Nanobody design review: DUF2716 domain-containing protein

The target is a DUF2716 domain-containing protein from Metabacillus indicus.

Target sequence: MSNWIELSSKEDKELYKKIYKKLKFKPSTVEFPSFVVPSPFISYDISHCLVDMSQFESLNSDLKNKTLHNLKEVTKKDEFIYGFDWNHASYWVNPHLDFPKTECNEWLVPVFPDGDYYFFLQENLDWGILGHPWEKSITIFGPDLLQAFKNVSPSLFWKVLRKG

Starting nanobody, numbered sequentially along the chain: QVQLVESGGGLVQPGGSLRLSCAASGFTVFEYSTAWFRQAPGKEREGVSWLRGFSGTTTYVDSVKDRFTISRHNANNTVYLQMNMLKPEDTAIYYCAARFGRHTSSNPDKYAYWGQGTQVTVSS

Computed backbone of the complex, before any changes:
């Protein structure tokens, strides 16, 4: 079964409508947080990862591995979620299926928000992960996903920016 | 305003070497992840080598690992691809590509800037 299936044009438009309506998404380089998520949520400041260039690879790898682990914990074996890349191709992703091996060792949509907005979202937006590239933050919302990240926390998640 | 210009391609015998250059203007290569892609006749464009913005960490496809070296020279705003032990199957048009930030991608559509390409031909 294929994984990381590119959204059709219709599906992409529907996802954009959900994100702009349900999350009140207003992209900004200066006015944060640019979206509104349901409680409970935690936003982590990840700017410290960008100061020491030598640590990025290990922190990014830790983030990817633990995020995948936690996404598996909150999804069914046959469940597809959104991998959203603002202004680029977005995908249906099943955490339980093999990820396509890429020669550059990167997911098609990364978790670490450098350069663009990257979101991983349950189909109905009941929970998700939101990367903000200008605030340099990652927001986790939804009670089950929050609990999973508390149980298995990326090492870069030590500075809380906001919670609700 | 942004431009990438490749050079250094040519005809070479199997086992030979070439160095490709990708000169950038309009942005600072240090802050961009860069990649070399290649496209042989009748084939899809494929990634060859990647260099992560800022840290400069490199990645290679298995078929070129230990033969090709990507490097970044910030002083002249240029990225290079040193190609050693060239094989006929390395024959392709080579393109450099760039995207802002630290993430690389095997998907060409994720790159904002592209050069026009330089031909490499490996033939006896």

All structures and binding effects here are model predictions, and experiments might show something different.

1. The first mutant changes Gly101 to Asp and Lys110 to Tyr in the binder's CDR3. Gly101 grazes target Asp114, while Lys110 forms a salt bridge with target Asp85 and hydrogen-bonds to the backbone of target Ala89. Predicted affinity turns out far lower, and the starting design remains the reference. No reliable bound structure emerges, but adding an acid and removing a base probably both suit this acidic surface poorly.

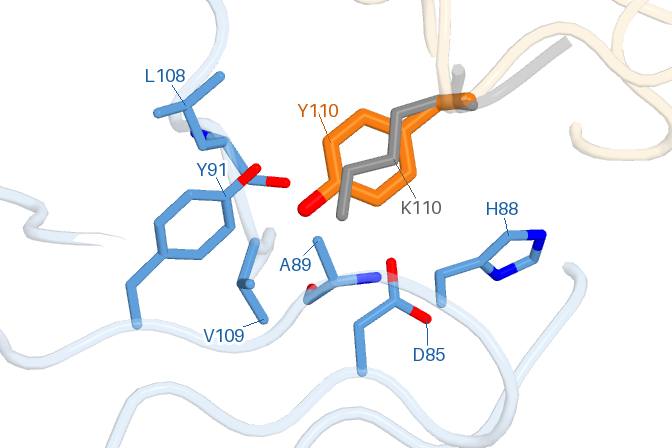
Lys110 to Tyr is laid onto the reference pose, with the old side chain gray, the new one orange, and target residues including Asp85, His88 and Ala89 blue. Here and below, any dashes link polar atoms that lie close in one sampled model; the discussion ignores those that don't recur across predictions.

2. Thr57 to Val in CDR2 comes with Thr104 to Phe in CDR3. Thr57 lightly touches target Glu57, and Thr104 brushes target Cys104 and Glu106. The predicted effect on binding is strongly unfavorable, and neither edit is kept. The binder cannot be placed with confidence, and such faint original contacts do not explain the loss.

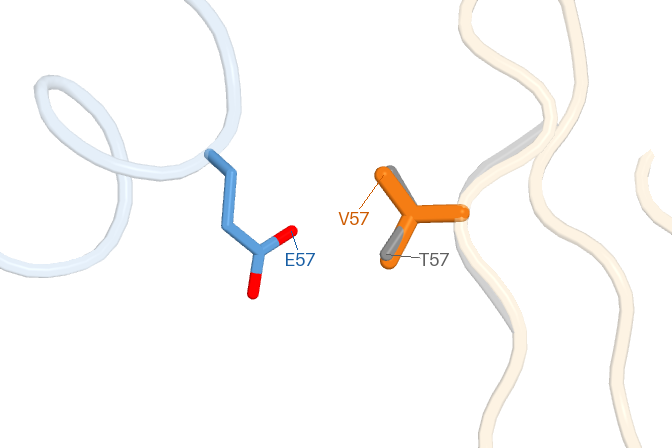
Thr57 to Val is laid onto the reference pose beside target Glu57.

3. Trp50 to Ile and Arg52 to Tyr both alter CDR2. Trp50 rests against target Glu103 and Cys104, while Arg52 lies on target Phe56 and forms salt bridges with target Glu57 and Glu106. The edits make modelled binding much weaker, so the reference stands. With no dependable pose to inspect, lost charge pairing and lost aromatic surface are both plausible causes.

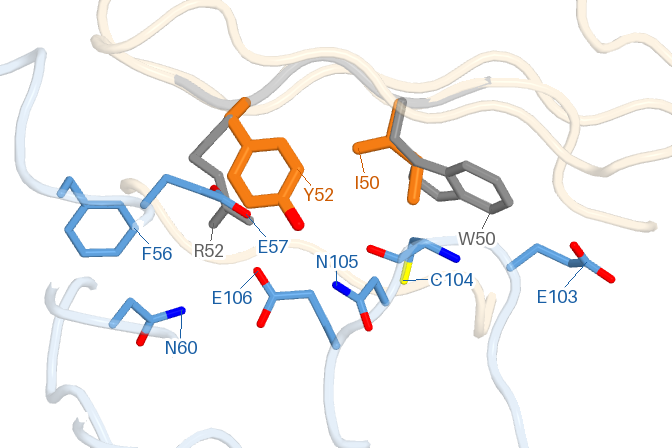
Trp50 to Ile and Arg52 to Tyr are overlaid on the reference pose near target Phe56, Glu57, Glu103, Cys104 and Glu106.

4. This mutant changes Arg102 to Tyr and Ser106 to Gly in CDR3. Arg102 contacts target Leu50 and Phe56 and holds target Asp114 by a salt bridge and a backbone hydrogen bond; Ser106 skims target Thr102 and Cys104. Predicted affinity improves, and the mutant becomes the reference. Tyr102 keeps the backbone bond, lies against target Phe56 and hydrogen-bonds to target Glu57, while Gly106 only grazes target Glu103. Binder Arg99 takes over the salt bridge to target Asp114, which binder Phe100 and His103 now also engage. This rearrangement may explain the gain, though neither edit is tested alone.

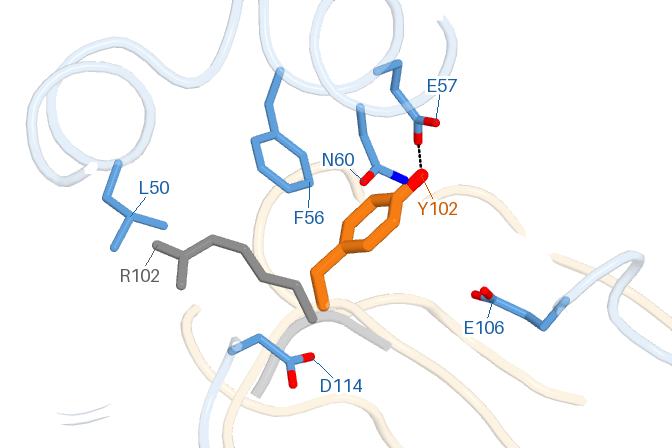
Arg102 to Tyr is shown with target Leu50, Phe56, Glu57 and Asp114.

5. Arg52 to Ser in CDR2 is paired with Arg99 to Trp in CDR3. Arg52 forms a salt bridge with target Glu106; Arg99 bridges to target Asp114 and Asp116 and hydrogen-bonds to target Tyr118. The edits are expected to leave the binder holding the target far less tightly, and both are dropped. The bound arrangement is uncertain, but neither replacement can balance the target's carboxylates, which probably matters.

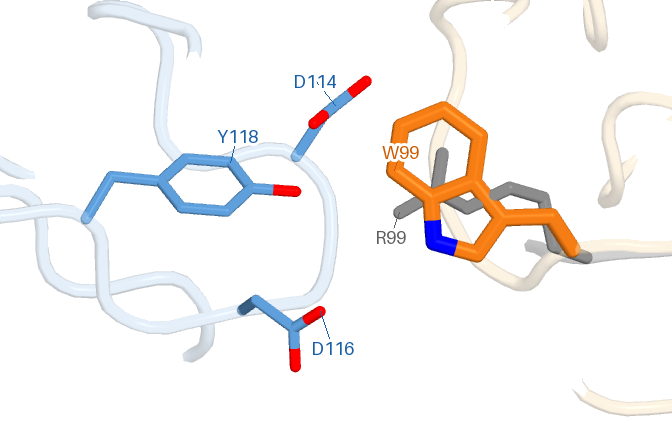
Arg99 to Trp is shown with target Asp114, Asp116 and Tyr118.

6. The edits are Phe54 to Val in CDR2 and Gly101 to Phe in CDR3. Phe54 leans on target Met53, and Gly101 just reaches target Asp114. With this pair, binding drops in the model, so the reference is unchanged. Val54 still meets target Met53, and Phe101 contacts target Leu50, Phe56, Phe112 and Asp114. These added contacts do not explain the decline; valine may cover less surface, or the new ring may strain the loop.

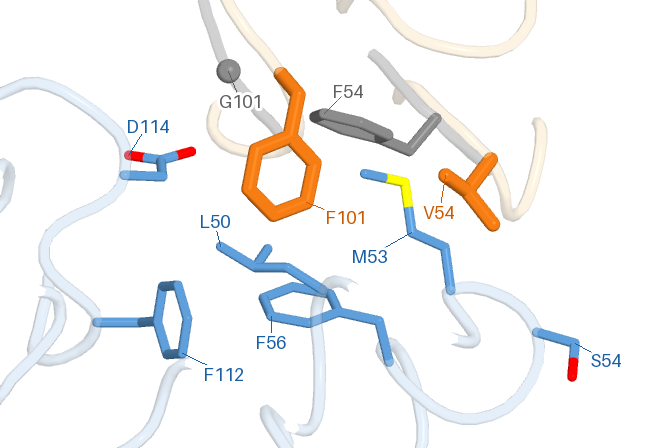
Gly101 to Phe and Phe54 to Val are shown with target Leu50, Met53, Phe56, Phe112 and Asp114.

7. Tyr102 to Trp and Gly106 to Asn both lie in CDR3. Tyr102 engages target Phe56, Glu57 and Asp114, while Gly106 brushes target Glu103. Computed affinity turns out about the same, and the edits are not adopted. Trp102 loses the hydrogen bond to target Glu57 but keeps the packing and backbone bond and reaches target Asn60. Asn106 hydrogen-bonds to target Glu103. Either aromatic side chain seems to fit, with gains and losses perhaps cancelling.

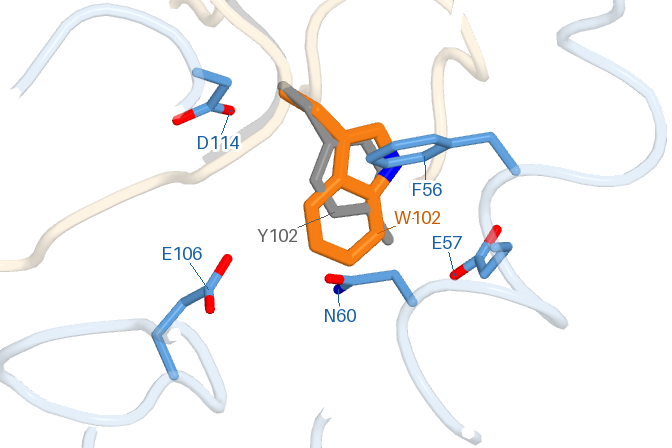
Tyr102 to Trp is shown with target Phe56, Glu57, Asn60 and Asp114.

8. This mutant changes Arg99 to Ser and Tyr102 to Gly in CDR3. Arg99 engages target Asp114, Asp116 and Tyr118, and the Tyr102 ring covers target Phe56 and Glu57. The prediction is strongly unfavorable, so the reference stays. No credible complex forms in the model, plausibly because charge pairing and aromatic packing disappear together.

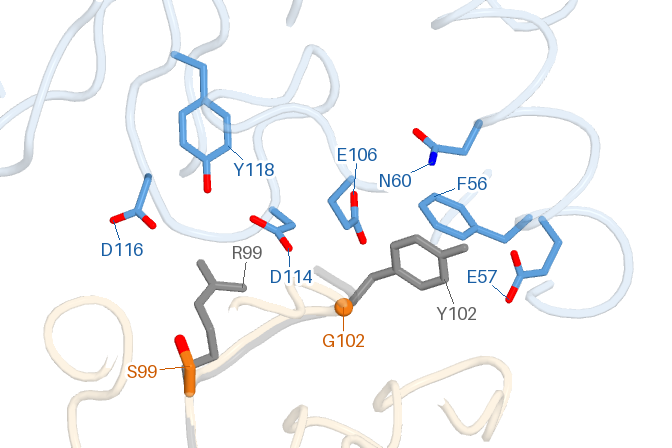
Arg99 to Ser and Tyr102 to Gly are laid onto the reference pose near target Phe56, Glu57, Asp114, Asp116 and Tyr118.

9. Gly101 to Met and Gly106 to Asn replace CDR3 glycines that graze target Asp114 and Glu103, respectively. The edits make predicted binding stronger, and both enter the reference. Met101 packs against target Leu50 and Asp114, with a hydrogen bond between its backbone and the aspartate's. Asn106 makes only glancing contacts. Binder Arg52 gains a bond to the backbone of target Asn105, and binder Lys110 a salt bridge to target Asp116. Flexible methionine may settle more easily than phenylalanine, though the accompanying edits cloud that comparison.

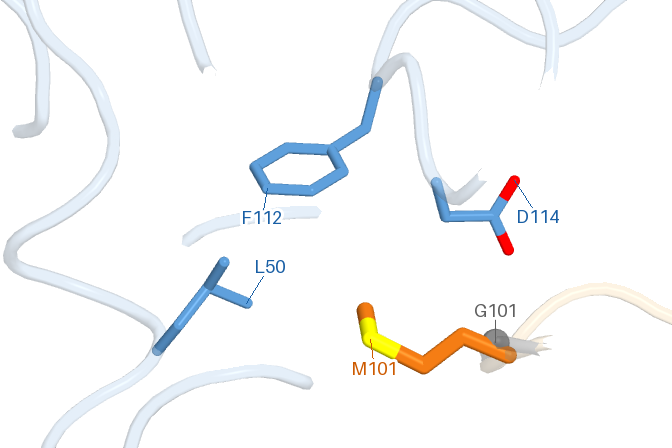
Gly101 to Met is shown with target Leu50, Phe112 and Asp114.

10. Tyr102 to Ala comes with Ser105 to Lys in CDR3. Tyr102 lies against target Phe56 and bonds to target Glu57 and Asp114; Ser105 hardly meets target Cys104. For this mutant, predicted affinity declines sharply, and the edits are discarded. There is no trustworthy pose. As in mutant 8, losing the ring is a likely cause, although the lysine may contribute.

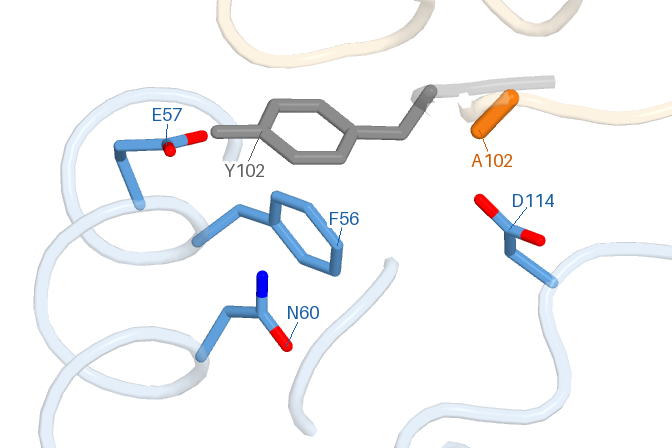
Tyr102 to Ala is shown with target Phe56, Glu57, Asn60 and Asp114.

11. Arg52 to Asn in CDR2 accompanies Phe100 to Ile in CDR3. Arg52 pairs with target Glu57 and Glu106 and bonds to the backbone of target Asn105; Phe100 rests on target Asp114. The mutant is expected to bind far less tightly, so the reference holds. Its placement is unresolved. Every mutant replacing Arg52 fares badly, suggesting that its charge and reach matter, but each carries a second edit.

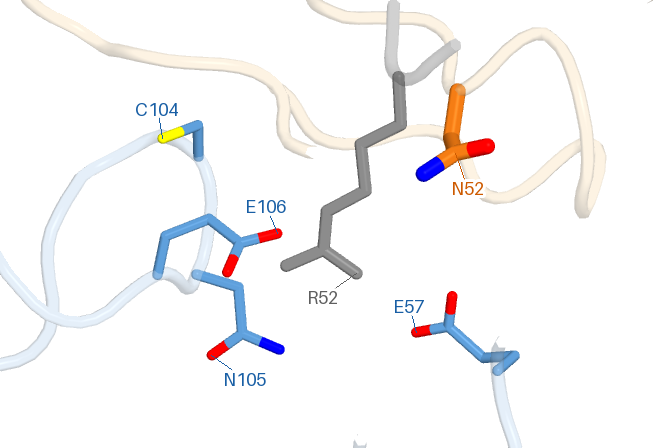
Arg52 to Asn is shown with target Glu57, Cys104, Asn105 and Glu106.

12. The edits are Thr57 to Ile in CDR2 and Phe100 to Tyr in CDR3. Thr57 skims target Glu57, and Phe100 contacts target Asp114. Binding holds roughly steady in the model, and the reference is retained. Ile57 packs against target Glu57 and Tyr100 against target Asp114, while binder Met101 loses its backbone bond. The added hydroxyl appears to offer little. Tolerance of isoleucine also hints that Phe104 is the larger problem in mutant 2.

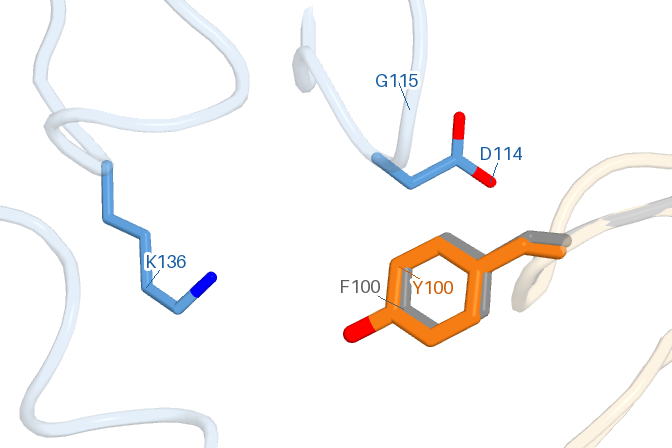
Phe100 to Tyr is shown with target Asp114, Gly115 and Lys136.

13. This mutant changes Phe54 to Leu in CDR2 and Met101 to His in CDR3. Phe54 touches target Met53, and Met101 touches target Leu50 and Asp114. Predicted affinity turns out much lower, and neither edit is carried forward. No convincing pose results. Polar, rigid histidine may suit target Leu50 poorly, or, as may also apply in mutant 6, the binder may need its Phe54 ring.

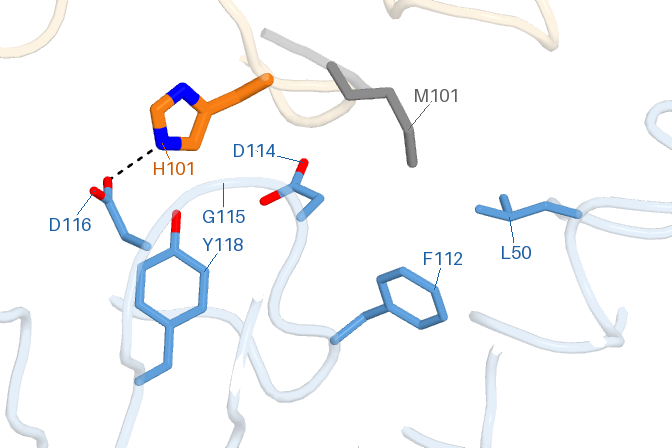
Met101 to His is shown with target Leu50, Phe112, Asp114 and Asp116.

14. Ser55 to Asp in CDR2 joins Phe100 to Trp in CDR3. Ser55 brushes target Glu57, and Phe100 sits on target Asp114. The computed effect is unfavorable, leaving the reference in place. Trp100 extends to target Gly115, and Asp55 presses against target Glu57, which loses its salt bridge to binder Arg52 and its hydrogen bond to binder Tyr102. Repulsion between the acids is a reasonable explanation, though the larger ring could share the blame.

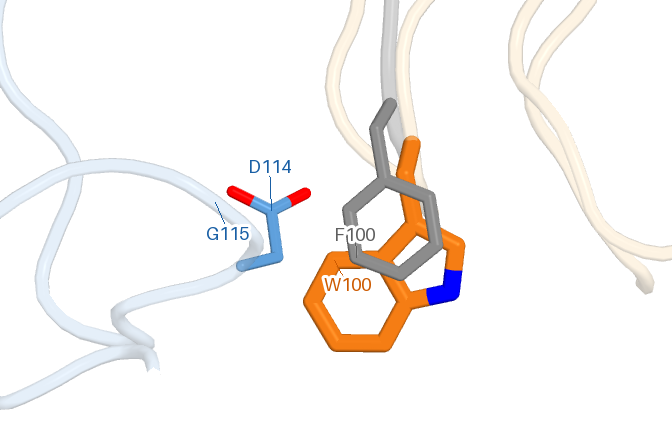
Phe100 to Trp is shown with target Asp114 and Gly115.

15. Trp50 to Tyr in CDR2 comes with Thr104 to Leu in CDR3. Trp50 lies on target Glu103 and Cys104, while Thr104 hydrogen-bonds to target Glu106 through both side chain and backbone. With these edits, binding rises in the model, and the mutant becomes the reference. Tyr50 preserves the packing and adds a hydrogen bond to target Glu103, whose backbone now bonds to binder Thr59. Leu104 keeps the backbone bond and packs against target Cys104. Together these gains seem to outweigh losing the threonine hydroxyl and the salt bridge from binder Arg52 to target Glu57.

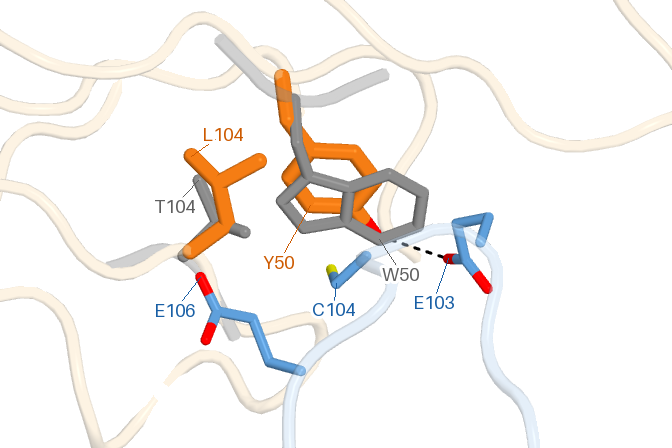
Trp50 to Tyr and Thr104 to Leu are shown with target Glu103, Cys104 and Glu106.

Mutant 15 is the best design overall, with a confidently modelled interface and far better predicted binding than the start. It carries Trp50 to Tyr, Gly101 to Met, Arg102 to Tyr, Thr104 to Leu and Ser106 to Asn.

Final sequence: QVQLVESGGGLVQPGGSLRLSCAASGFTVFEYSTAWFRQAPGKEREGVSYLRGFSGTTTYVDSVKDRFTISRHNANNTVYLQMNMLKPEDTAIYYCAARFMYHLSNNPDKYAYWGQGTQVTVSS

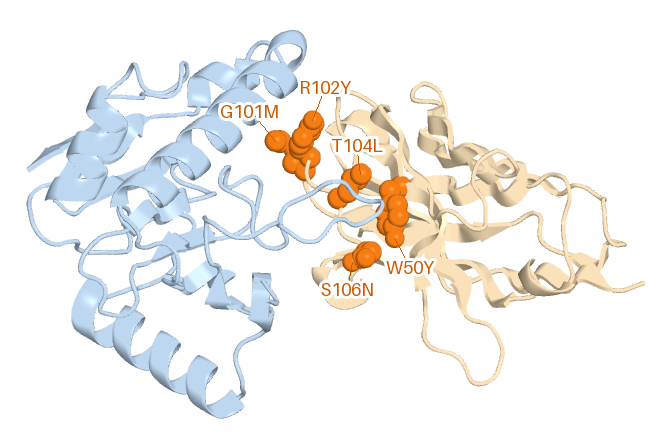
The final complex shows the target in pale blue and the binder in pale orange, with side chains that differ from the start as orange spheres.

The predictions favor a binder that meets this target's acids with positive charge: Arg52 for target Glu106, Arg99 for target Asp116, and Lys110 for target Asp85 and Asp116. In CDR3 they favor Phe or Tyr at 100 against target Asp114, flexible, nonpolar Met at 101 against target Leu50, and Tyr or Trp at 102 over target Phe56 and Glu57. Binder His103, never edited, links target Glu106, Phe112 and Asp114. Around target Glu103 and Cys104, the preferred combination is a hydrogen-bonding aromatic at binder position 50 and leucine at 104, while binder Phe54 is best kept against target Met53.

The predictions argue against removing the binder's basic residues at 52, 99 or 110, adding acids at 55 or 101, shrinking 102, replacing the rings at 50, 54 or 100 with aliphatic side chains, or introducing rings at 101 or 104. Because every mutant combines edits, each of these preferences remains an inference.